# Antibody substitutions at a helical surface of Avd

The target is Avd, a diversity-generating retroelement protein from Chloroflexota; the sequence used may cover just one domain. The site is mostly helical and mixes small hydrophobic side chains with charged ones.

Target sequence: MQESPIFTRTYDLLRWLLAATRKFPREQRFVLAARVQDAAFDVQAAITAAAQDRSHTAEHLVAADVALALLRKHLLLCHDMALLSADQYRHASELTAEVGRLLGTWRKRAGGES

The binder is an antibody Fv with a heavy chain (HC) and a light chain (LC).

Starting design: VH: QVQLQESGPGLVKPSQTLSLTCSFSGFFRLLFSAATGWIRQPSGKGLEWLAHINRDDEKSYNPSLKSRLTISKDTSKNQVSLKITSVTAADTAVYFCANINKGTLIIYSWGQGTLVTVSS VL: DIQMTQSTSSLSASVGDRVTITCRASQSIKGDLNWYQQKPGKAVKLLIYWASTLQSGVPSRFSGSGSGTDYTLTISSLQQEDFATYFCQQGYSISITFGQGTKLEIK

In silico complex, binder last:
């Protein structure tokens, strides 16, 4: 069975973020790197819950959206602190934007118009 | 919407302890950033945050009420409970359960609320 | 604690009007400001987080702005379903606080 694109794009985002944050200085791995990783895993957990807990799909998609927004905020801070290069930040932004677009489409189909 | 259901006594006498329970979907406990908490609204008044508890059992309390509040969770039942001791008429309010992001303090879902009246 | 003040408790407006609701913090909250909508009989709904980020599924006629201590929620063309009470909330301090609310009523 093939997964919908949002699961594949979120997996790609996770793989990239884990590799990039592994290279952070030790003092940042237990603080900011962990926050980035937690937010990214929360996106994955929330879209998984949206697919499996179908009576509450719209609610889980809100949780995914909040997790994605938090992830973007942490990535901006990583860039501002020179933990990500300009090229890395641009690439991370492209990955989160693609997940965000797919999430937005799913939320519209789930009736989250309000 | 996240299914958050508040359960409370409806009526409590002054000086007694008010006990509230929130039941919620277990899927939210999978989030690292998950916190569940309580917010109240006295009739015709604004909103007042009371407490929240996160996945790691870290607790945060409104400082003005901290001596009277106890928040706890039962992970096996997907429940979060709040106790307020020594209640007075000032504790009469609608009590909301809420899902909160522990890092950003964004409140992304709320229950429908339960009215608690403190009266003799 | 950070006090949040919504100076207007009630606004009357007509469908199609542009409405602005203001919120002031007692100290800088550096953009950690969220807006919520409360309607009778319905769960409270997150509209905007971090001052200007529109929650998915919220109509684009809603927008937020501000920095430091002063924040606004704007509805560019009021619709029938927008009549509600609106609360701001700061997420800067661990002690979460709300504005008193602004009730938007039909004229």
């Amino acid at each position: 069975m093939q997964e919908s694109p949002i699961f594949t794009r979120t997996y790609d985002l996770l793989r990239w973020l884990l590799a990039a944050t592994r290279k952070f200085p030790r003092e940042q791995r237990f603080v900011l790197a962990a926050r980035v990783q937690d937010a990214a895993f929360d996106v994955q957990a929330a879209i998984t819950a949206a697919a499996q807990d179908r009576s509450h799909t719209a609610e889980h998609l809100v949780a995914a959206d909040v997790a994605l927004a938090l992830l973007r905020k942490h990535l901006l801070l990583c860039h501002d602190m020179a933990l990500l290069s300009a090229d890395q930040y641009r690439h991370a932004s492209e990955l989160t934007a693609e997940v965000g677009r797919l999430l937005g489409t799913w939320r519209k189909r789930a009736g989250g118009e309000s | 919407q996240v299914q958050l259901q508040e359960s409370g006594p409806g009526l409590v006498k002054p000086s007694q302890t008010l006990s509230l329970t929130c039941s919620f979907s277990g899927f939210f406990r999978l989030l690292f950033s998950a916190a569940t908490g309580w917010i109240r609204q006295p009739s015709g008044k604004g909103l007042e945050w009371l407490a929240h508890i996160n996945r790691d059992d870290e607790k945060s309390y409104n400082p003005s009420l901290k001596s009277r509040l106890t928040i706890s969770k039962d992970t096996s039942k997907n429940q979060v409970s709040l106790k307020i001791t020594s209640v007075t008429a000032a504790d009469t309010a609608v009590y909301f359960c809420a899902n909160i992001n522990k890092g950003t303090l964004i409140i992304y879902s709320w229950g429908q609320g339960t009215l608690v009246t403190v009266s003799s | 604690d950070i006090q949040m003040t919504q100076s207007t408790s009630s606004l009357s407006a007509s469908v199609g009007d542009r409405v602005t609701i203001t919120c002031r913090a007692s100290q800088s909250i550096k953009g950690d400001l969220n807006w919520y909508q409360q309607k009778p009989g319905k769960a409270v709904k997150l509209l905007i987080y971090w001052a200007s980020t529109l929650q998915s599924g919220v109509p684009s006629r809603f927008s937020g702005s501000g920095s430091g201590t002063d924040y606004t929620l704007t509805i560019s063309s009021l619709q029938q379903e927008d009549f509600a009470t609106y609360f701001c909330q700061q997420g800067y301090s661990i002690s979460i606080t709300f504005g008193q609310g602004t009730k938007l009523e039909i004229k």

Every structure and binding outcome here comes from computation, not experiment. Numbering runs sequentially along each chain, without an antibody scheme. Binder residues carry HC or LC; unprefixed residues belong to the target.

Initially, CDR-H1 lies along the target from Asp38 to His60, CDR-H3 touches Val62, Ala63, Val66 and Leu70, and CDR-L2 sits alongside, reaching Lys73 and Arg107. Each round modifies the incumbent, the best design so far, and is judged against it.

## Round 1: HC p.Phe32Arg

In CDR-H1, HC p.Phe32Arg is predicted to be harmless but no advance, so the incumbent stays. Phenylalanine rests against Asp38, Phe41 and Asp42. Arginine keeps the backbone hydrogen bond to Asp42 but packs only against Asp38, with which it forms a salt bridge. Charge pairing may offset the lost aromatic packing.

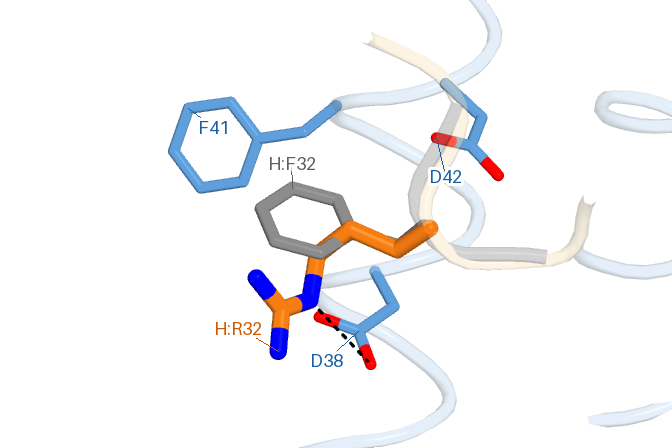
HC p.Phe32Arg beside target Asp38, Phe41 and Asp42, with the old side chain gray, the new one orange and target residues blue. Only one of the repeated predictions is pictured each time, with dashes for its possible hydrogen bonds; some don't hold up in repeat predictions, and the text doesn't count them.

## Round 2: HC p.Leu31His/p.Tyr108His

HC p.Leu31His/p.Tyr108His scores below the incumbent. The CDR-H1 leucine touches Asp42, while the CDR-H3 tyrosine covers Val62, Ala63 and Val66. Histidine may be too polar for that hydrophobic patch, but the variant cannot be placed reliably, and neither substitution can be blamed alone.

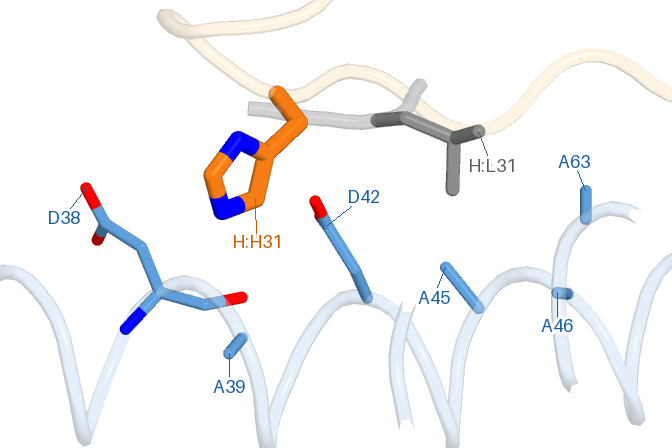
HC p.Leu31His, overlaid on the earlier design's pose, near target Asp42, Ala45 and Ala46.

## Round 3: HC p.Leu31Phe

HC p.Leu31Phe gives a predicted loss. A rigid ring may fit poorly where leucine meets Asp42, although no dependable pose is available to show this.

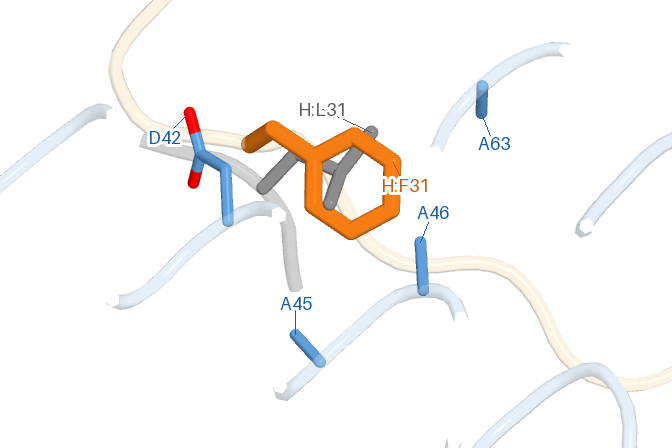
HC p.Leu31Phe with target Asp42, Ala45, Ala46 and Ala63.

## Round 4: HC p.Leu31Ile

With HC p.Leu31Ile, the modelled interface deteriorates. The binding geometry is again uncertain, leaving the fate of the Asp42 contact unknown. Isoleucine matches leucine in size but branches nearer the backbone, which suggests that shape matters here.

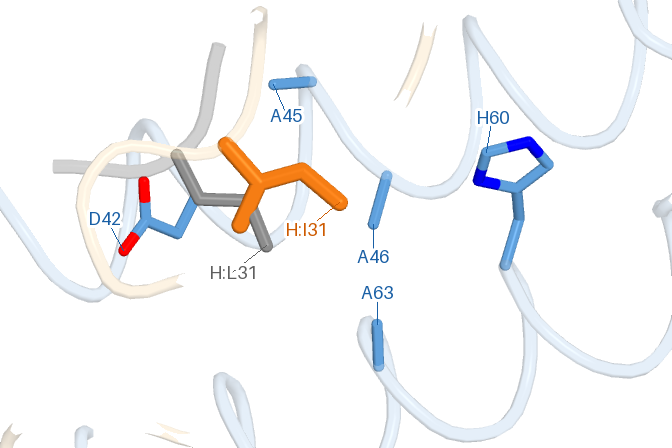
HC p.Leu31Ile near target Asp42, Ala45 and Ala46.

## Round 5: LC p.Gln55Trp

In CDR-L2, LC p.Gln55Trp is predicted to be harmful. Glutamine lies against Val62, whereas the tryptophan variant has no trustworthy placement. The indole may simply be too bulky.

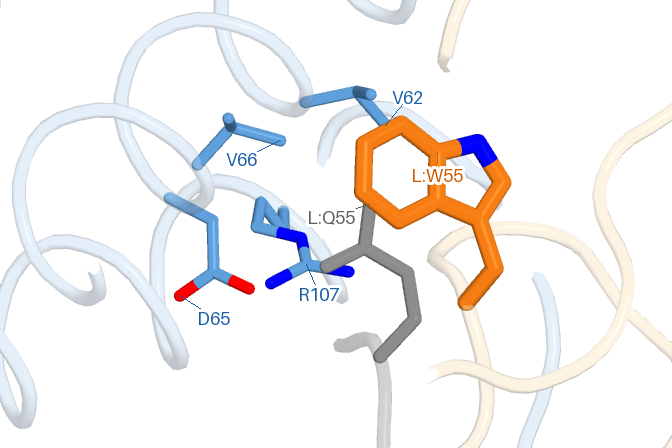
LC p.Gln55Trp with target Val62, Asp65, Val66 and Arg107.

## Round 6: LC p.Gln55Leu

LC p.Gln55Leu gives a predicted gain and is carried forward. Leucine retains the Val62 contact and also reaches Asp65 and Arg107. Next door, LC Ser56 gains a backbone hydrogen bond to Asp65, and in CDR-H3, HC Asn101 meets Val66. A moderately sized nonpolar side chain seems to suit the valine and the carbon portions of its charged neighbours.

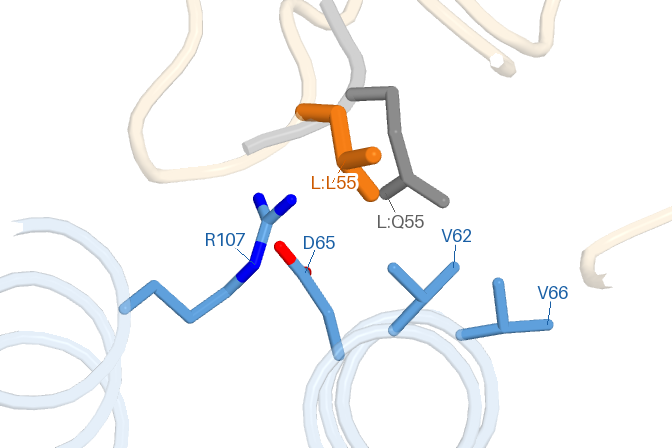
LC p.Gln55Leu with target Val62, Asp65, Val66 and Arg107.

## Round 7: HC p.Leu31Ile/p.Phe32Val

HC p.Leu31Ile/p.Phe32Val scores below the new incumbent. Isoleucine touches Asp42, Ala45 and Ala46, just as leucine now does. Valine preserves the Asp38 contact and backbone hydrogen bond but gives up packing against Phe41 and Asp42. Either substitution could contribute, particularly as isoleucine alone brings a predicted loss in round 4.

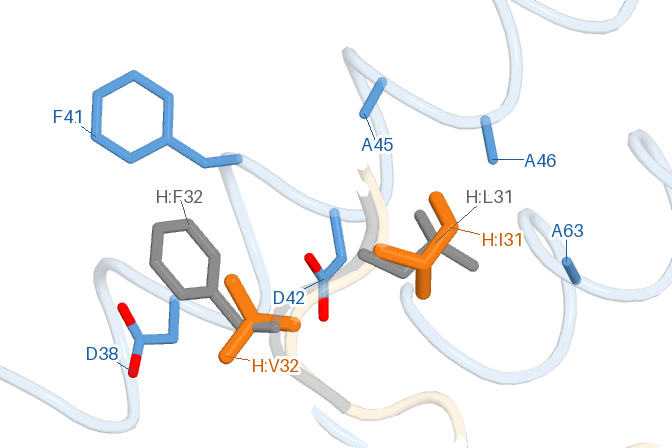
HC p.Leu31Ile/p.Phe32Val beside target Asp38, Phe41, Asp42, Ala45 and Ala46.

## Round 8: HC p.Leu30Phe/p.Ile106Trp

HC p.Leu30Phe/p.Ile106Trp produces a large predicted loss. In the incumbent, the CDR-H1 leucine only grazes Asp42 and Ala45, and the CDR-H3 isoleucine leans on Val66. Both replacements add bulk, so crowding is plausible, but the pose is unresolved and their effects cannot be separated.

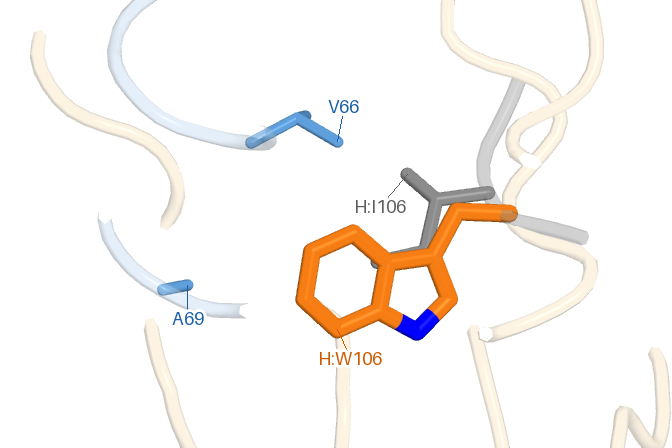
HC p.Ile106Trp near target Val66 and Ala69.

## Round 9: HC p.Gly103Trp/p.Thr104Val

With HC p.Gly103Trp/p.Thr104Val in CDR-H3, the modelled interface improves, and both substitutions are kept. Glycine has no consistent target contact, whereas tryptophan reaches Asp38 and Leu70. Valine maintains threonine's contact with Leu70 while exchanging a hydroxyl for a methyl, plausibly a better match for a hydrophobic partner. Elsewhere, HC Phe28 picks up His56 and Glu59, and LC Tyr49 meets Val66. The credit belongs to the pair.

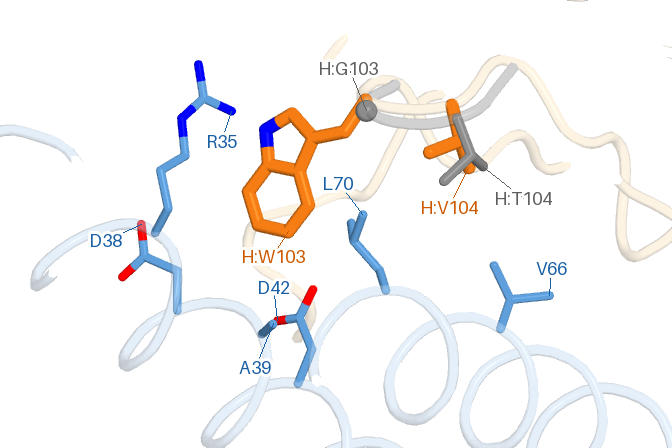
HC p.Gly103Trp/p.Thr104Val with target Asp38, Asp42, Val66 and Leu70.

## Round 10: HC p.Phe32Asn

HC p.Phe32Asn is predicted to be harmful. Asparagine adds a hydrogen bond to Asp42 but loses the ring's packing against that residue and Phe41. The HC Phe28 contact with His56 and the LC Tyr49 contact with Val66 also disappear. A neutral hydrogen bond apparently compensates less well than arginine's salt bridge.

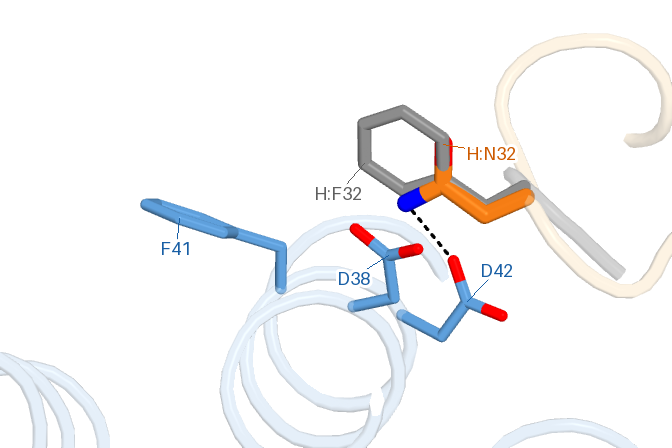
HC p.Phe32Asn beside target Asp38, Phe41 and Asp42.

## Round 11: HC p.Tyr108Leu

HC p.Tyr108Leu brings a large predicted gain and joins the incumbent. Tyrosine at this stage touches Val62 and Ala63; leucine covers both and Val66 too. A compact aliphatic group probably nests better among these small nonpolar residues than a long phenolic one. The changes spread: framework HC Gln3 gains hydrogen bonds to Glu59, while HC Phe28 leaves His56, Glu59 and His60.

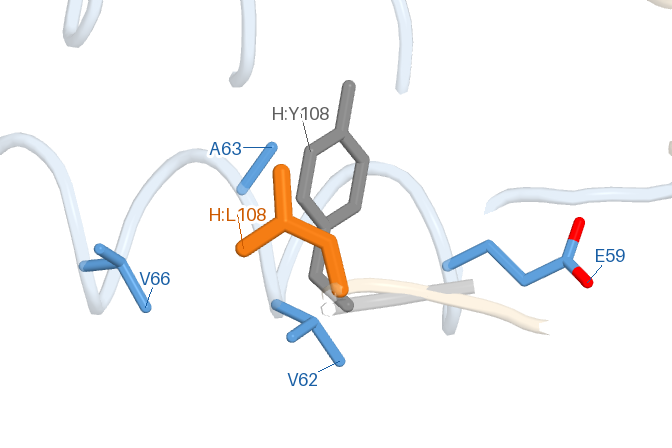
HC p.Tyr108Leu with target Glu59, Val62, Ala63 and Val66.

## Round 12: HC p.Trp103Tyr

HC p.Trp103Tyr scores about level with the incumbent, which stays. Tyrosine keeps the Leu70 contact and trades Asp38 and Asp42 for Arg35, while HC Gln1 reaches Ser55. The two rings seem to offer comparable packing.

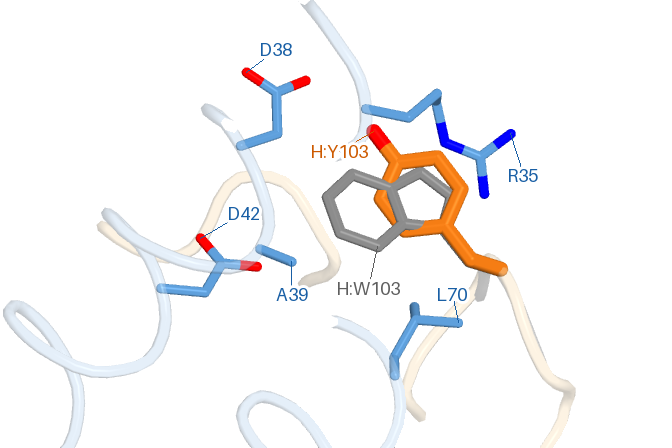
HC p.Trp103Tyr near target Arg35, Asp38, Asp42 and Leu70.

## Round 13: HC p.Ile106Leu

HC p.Ile106Leu gives a predicted loss. Both isomers touch Val66, so the local contacts do not explain the result. HC Gln3 loses its backbone hydrogen bond to Glu59, perhaps because the altered branching shifts how the antibody sits.

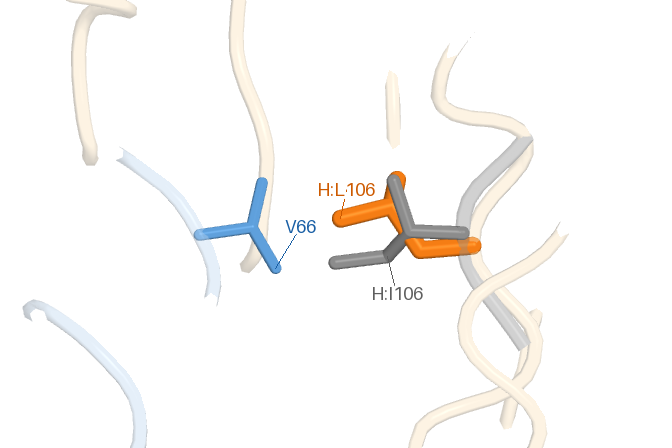
HC p.Ile106Leu beside target Val66.

## Round 14: HC p.Phe27Ser

With HC p.Phe27Ser in CDR-H1, the modelled interface deteriorates. Phenylalanine spans Ala49, Gln52 and Asp53, where a helix runs into a loop; serine merely brushes Ala49 and His60. HC Val2 gains a backbone hydrogen bond to His56, but LC Leu55 parts from Arg107. Serine probably offers too little surface to replace the ring.

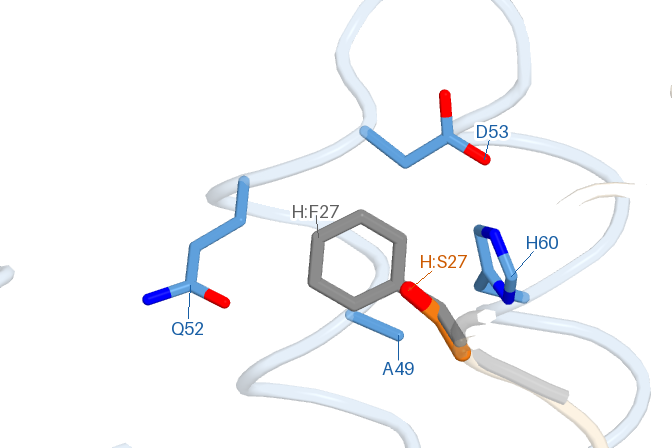
HC p.Phe27Ser with target Ala49, Gln52, Asp53 and His60.

## Round 15: LC p.Tyr49Lys

The framework substitution LC p.Tyr49Lys scores below the incumbent. Tyrosine hydrogen-bonds to the backbone and side chain of Asp65 while covering Val66 and Ala69. Lysine keeps Val66 and forms a salt bridge with Asp65, but forfeits the rest. HC Gln3 also loses a hydrogen bond to Glu59, and LC Ser56 its packing against Arg107. Here, charge pairing seems a poor exchange for a ring with a well-placed hydroxyl.

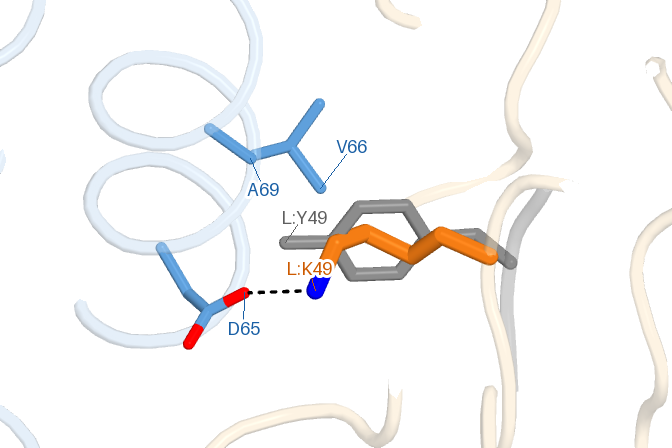
LC p.Tyr49Lys near target Asp65, Val66 and Ala69.

## Round 16: HC p.Trp103Ser

HC p.Trp103Ser is predicted to be harmless, without displacing the incumbent. Serine loses Asp38 and Asp42 and scarcely reaches Leu70, so tryptophan's packing appears dispensable. The predicted gain in round 9 may therefore owe more to HC Val104, or simply to replacing a flexible glycine.

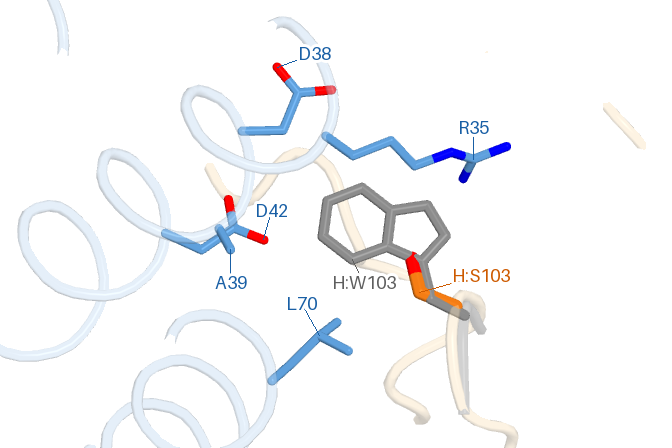
HC p.Trp103Ser with target Arg35, Asp38, Asp42 and Leu70.

## Round 17: HC p.Asn101Thr

HC p.Asn101Thr scores far below the incumbent. Asparagine sits against Val66, which threonine only skims. HC Leu31 also loses Ala45, and HC Trp103 loses Asp38 and Asp42, although round 16 suggests the latter contacts matter little. The asparagine may support a CDR-H3 shape that β-branched threonine disturbs.

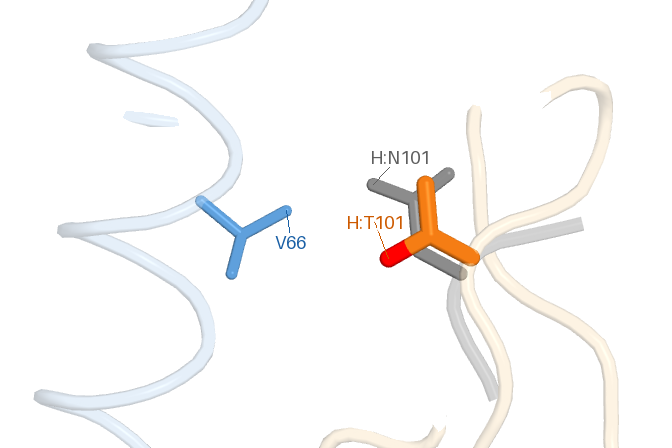
HC p.Asn101Thr beside target Val66.

## The final design

The best design is the incumbent from round 11, combining HC p.Gly103Trp/p.Thr104Val/p.Tyr108Leu with LC p.Gln55Leu. It scores far above the start, and its interface is predicted with confidence.

Final sequence: VH: QVQLQESGPGLVKPSQTLSLTCSFSGFFRLLFSAATGWIRQPSGKGLEWLAHINRDDEKSYNPSLKSRLTISKDTSKNQVSLKITSVTAADTAVYFCANINKWVLIILSWGQGTLVTVSS VL: DIQMTQSTSSLSASVGDRVTITCRASQSIKGDLNWYQQKPGKAVKLLIYWASTLLSGVPSRFSGSGSGTDYTLTISSLQQEDFATYFCQQGYSISITFGQGTKLEIK

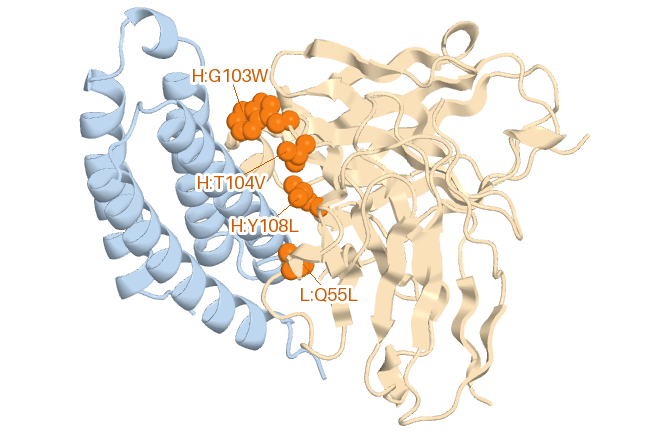
The final complex, with the target pale blue, the binder pale orange and side chains that differ from the start as orange spheres.

## What this target wants from a binder

The predictions favor medium-sized aliphatic side chains over Val62, Ala63 and Val66: HC Leu108 above all, with LC Leu55 and HC Ile106. HC Val104 fits this pattern at Leu70, though it is never tested alone. HC position 103 is permissive, accepting tryptophan, tyrosine or serine.

Along CDR-H1, they favor aromatic packing from HC Phe27 and HC Phe32, with arginine a comparable alternative to the latter, and leucine at HC position 31. Acidic target residues find hydrogen-bond partners in the final model: HC Ser33 for Asp42, HC Gln3 for Glu59, and LC Tyr49 and LC Ser56 for Asp65.

The predictions argue against shrinking those CDR-H1 rings, placing bulky aromatics at HC position 31 or LC position 55, and trading LC Tyr49 for a salt bridge. They also discourage treating similar-sized residues as interchangeable: HC Leu31, HC Ile106 and especially HC Asn101 each score above a replacement of similar size but different shape.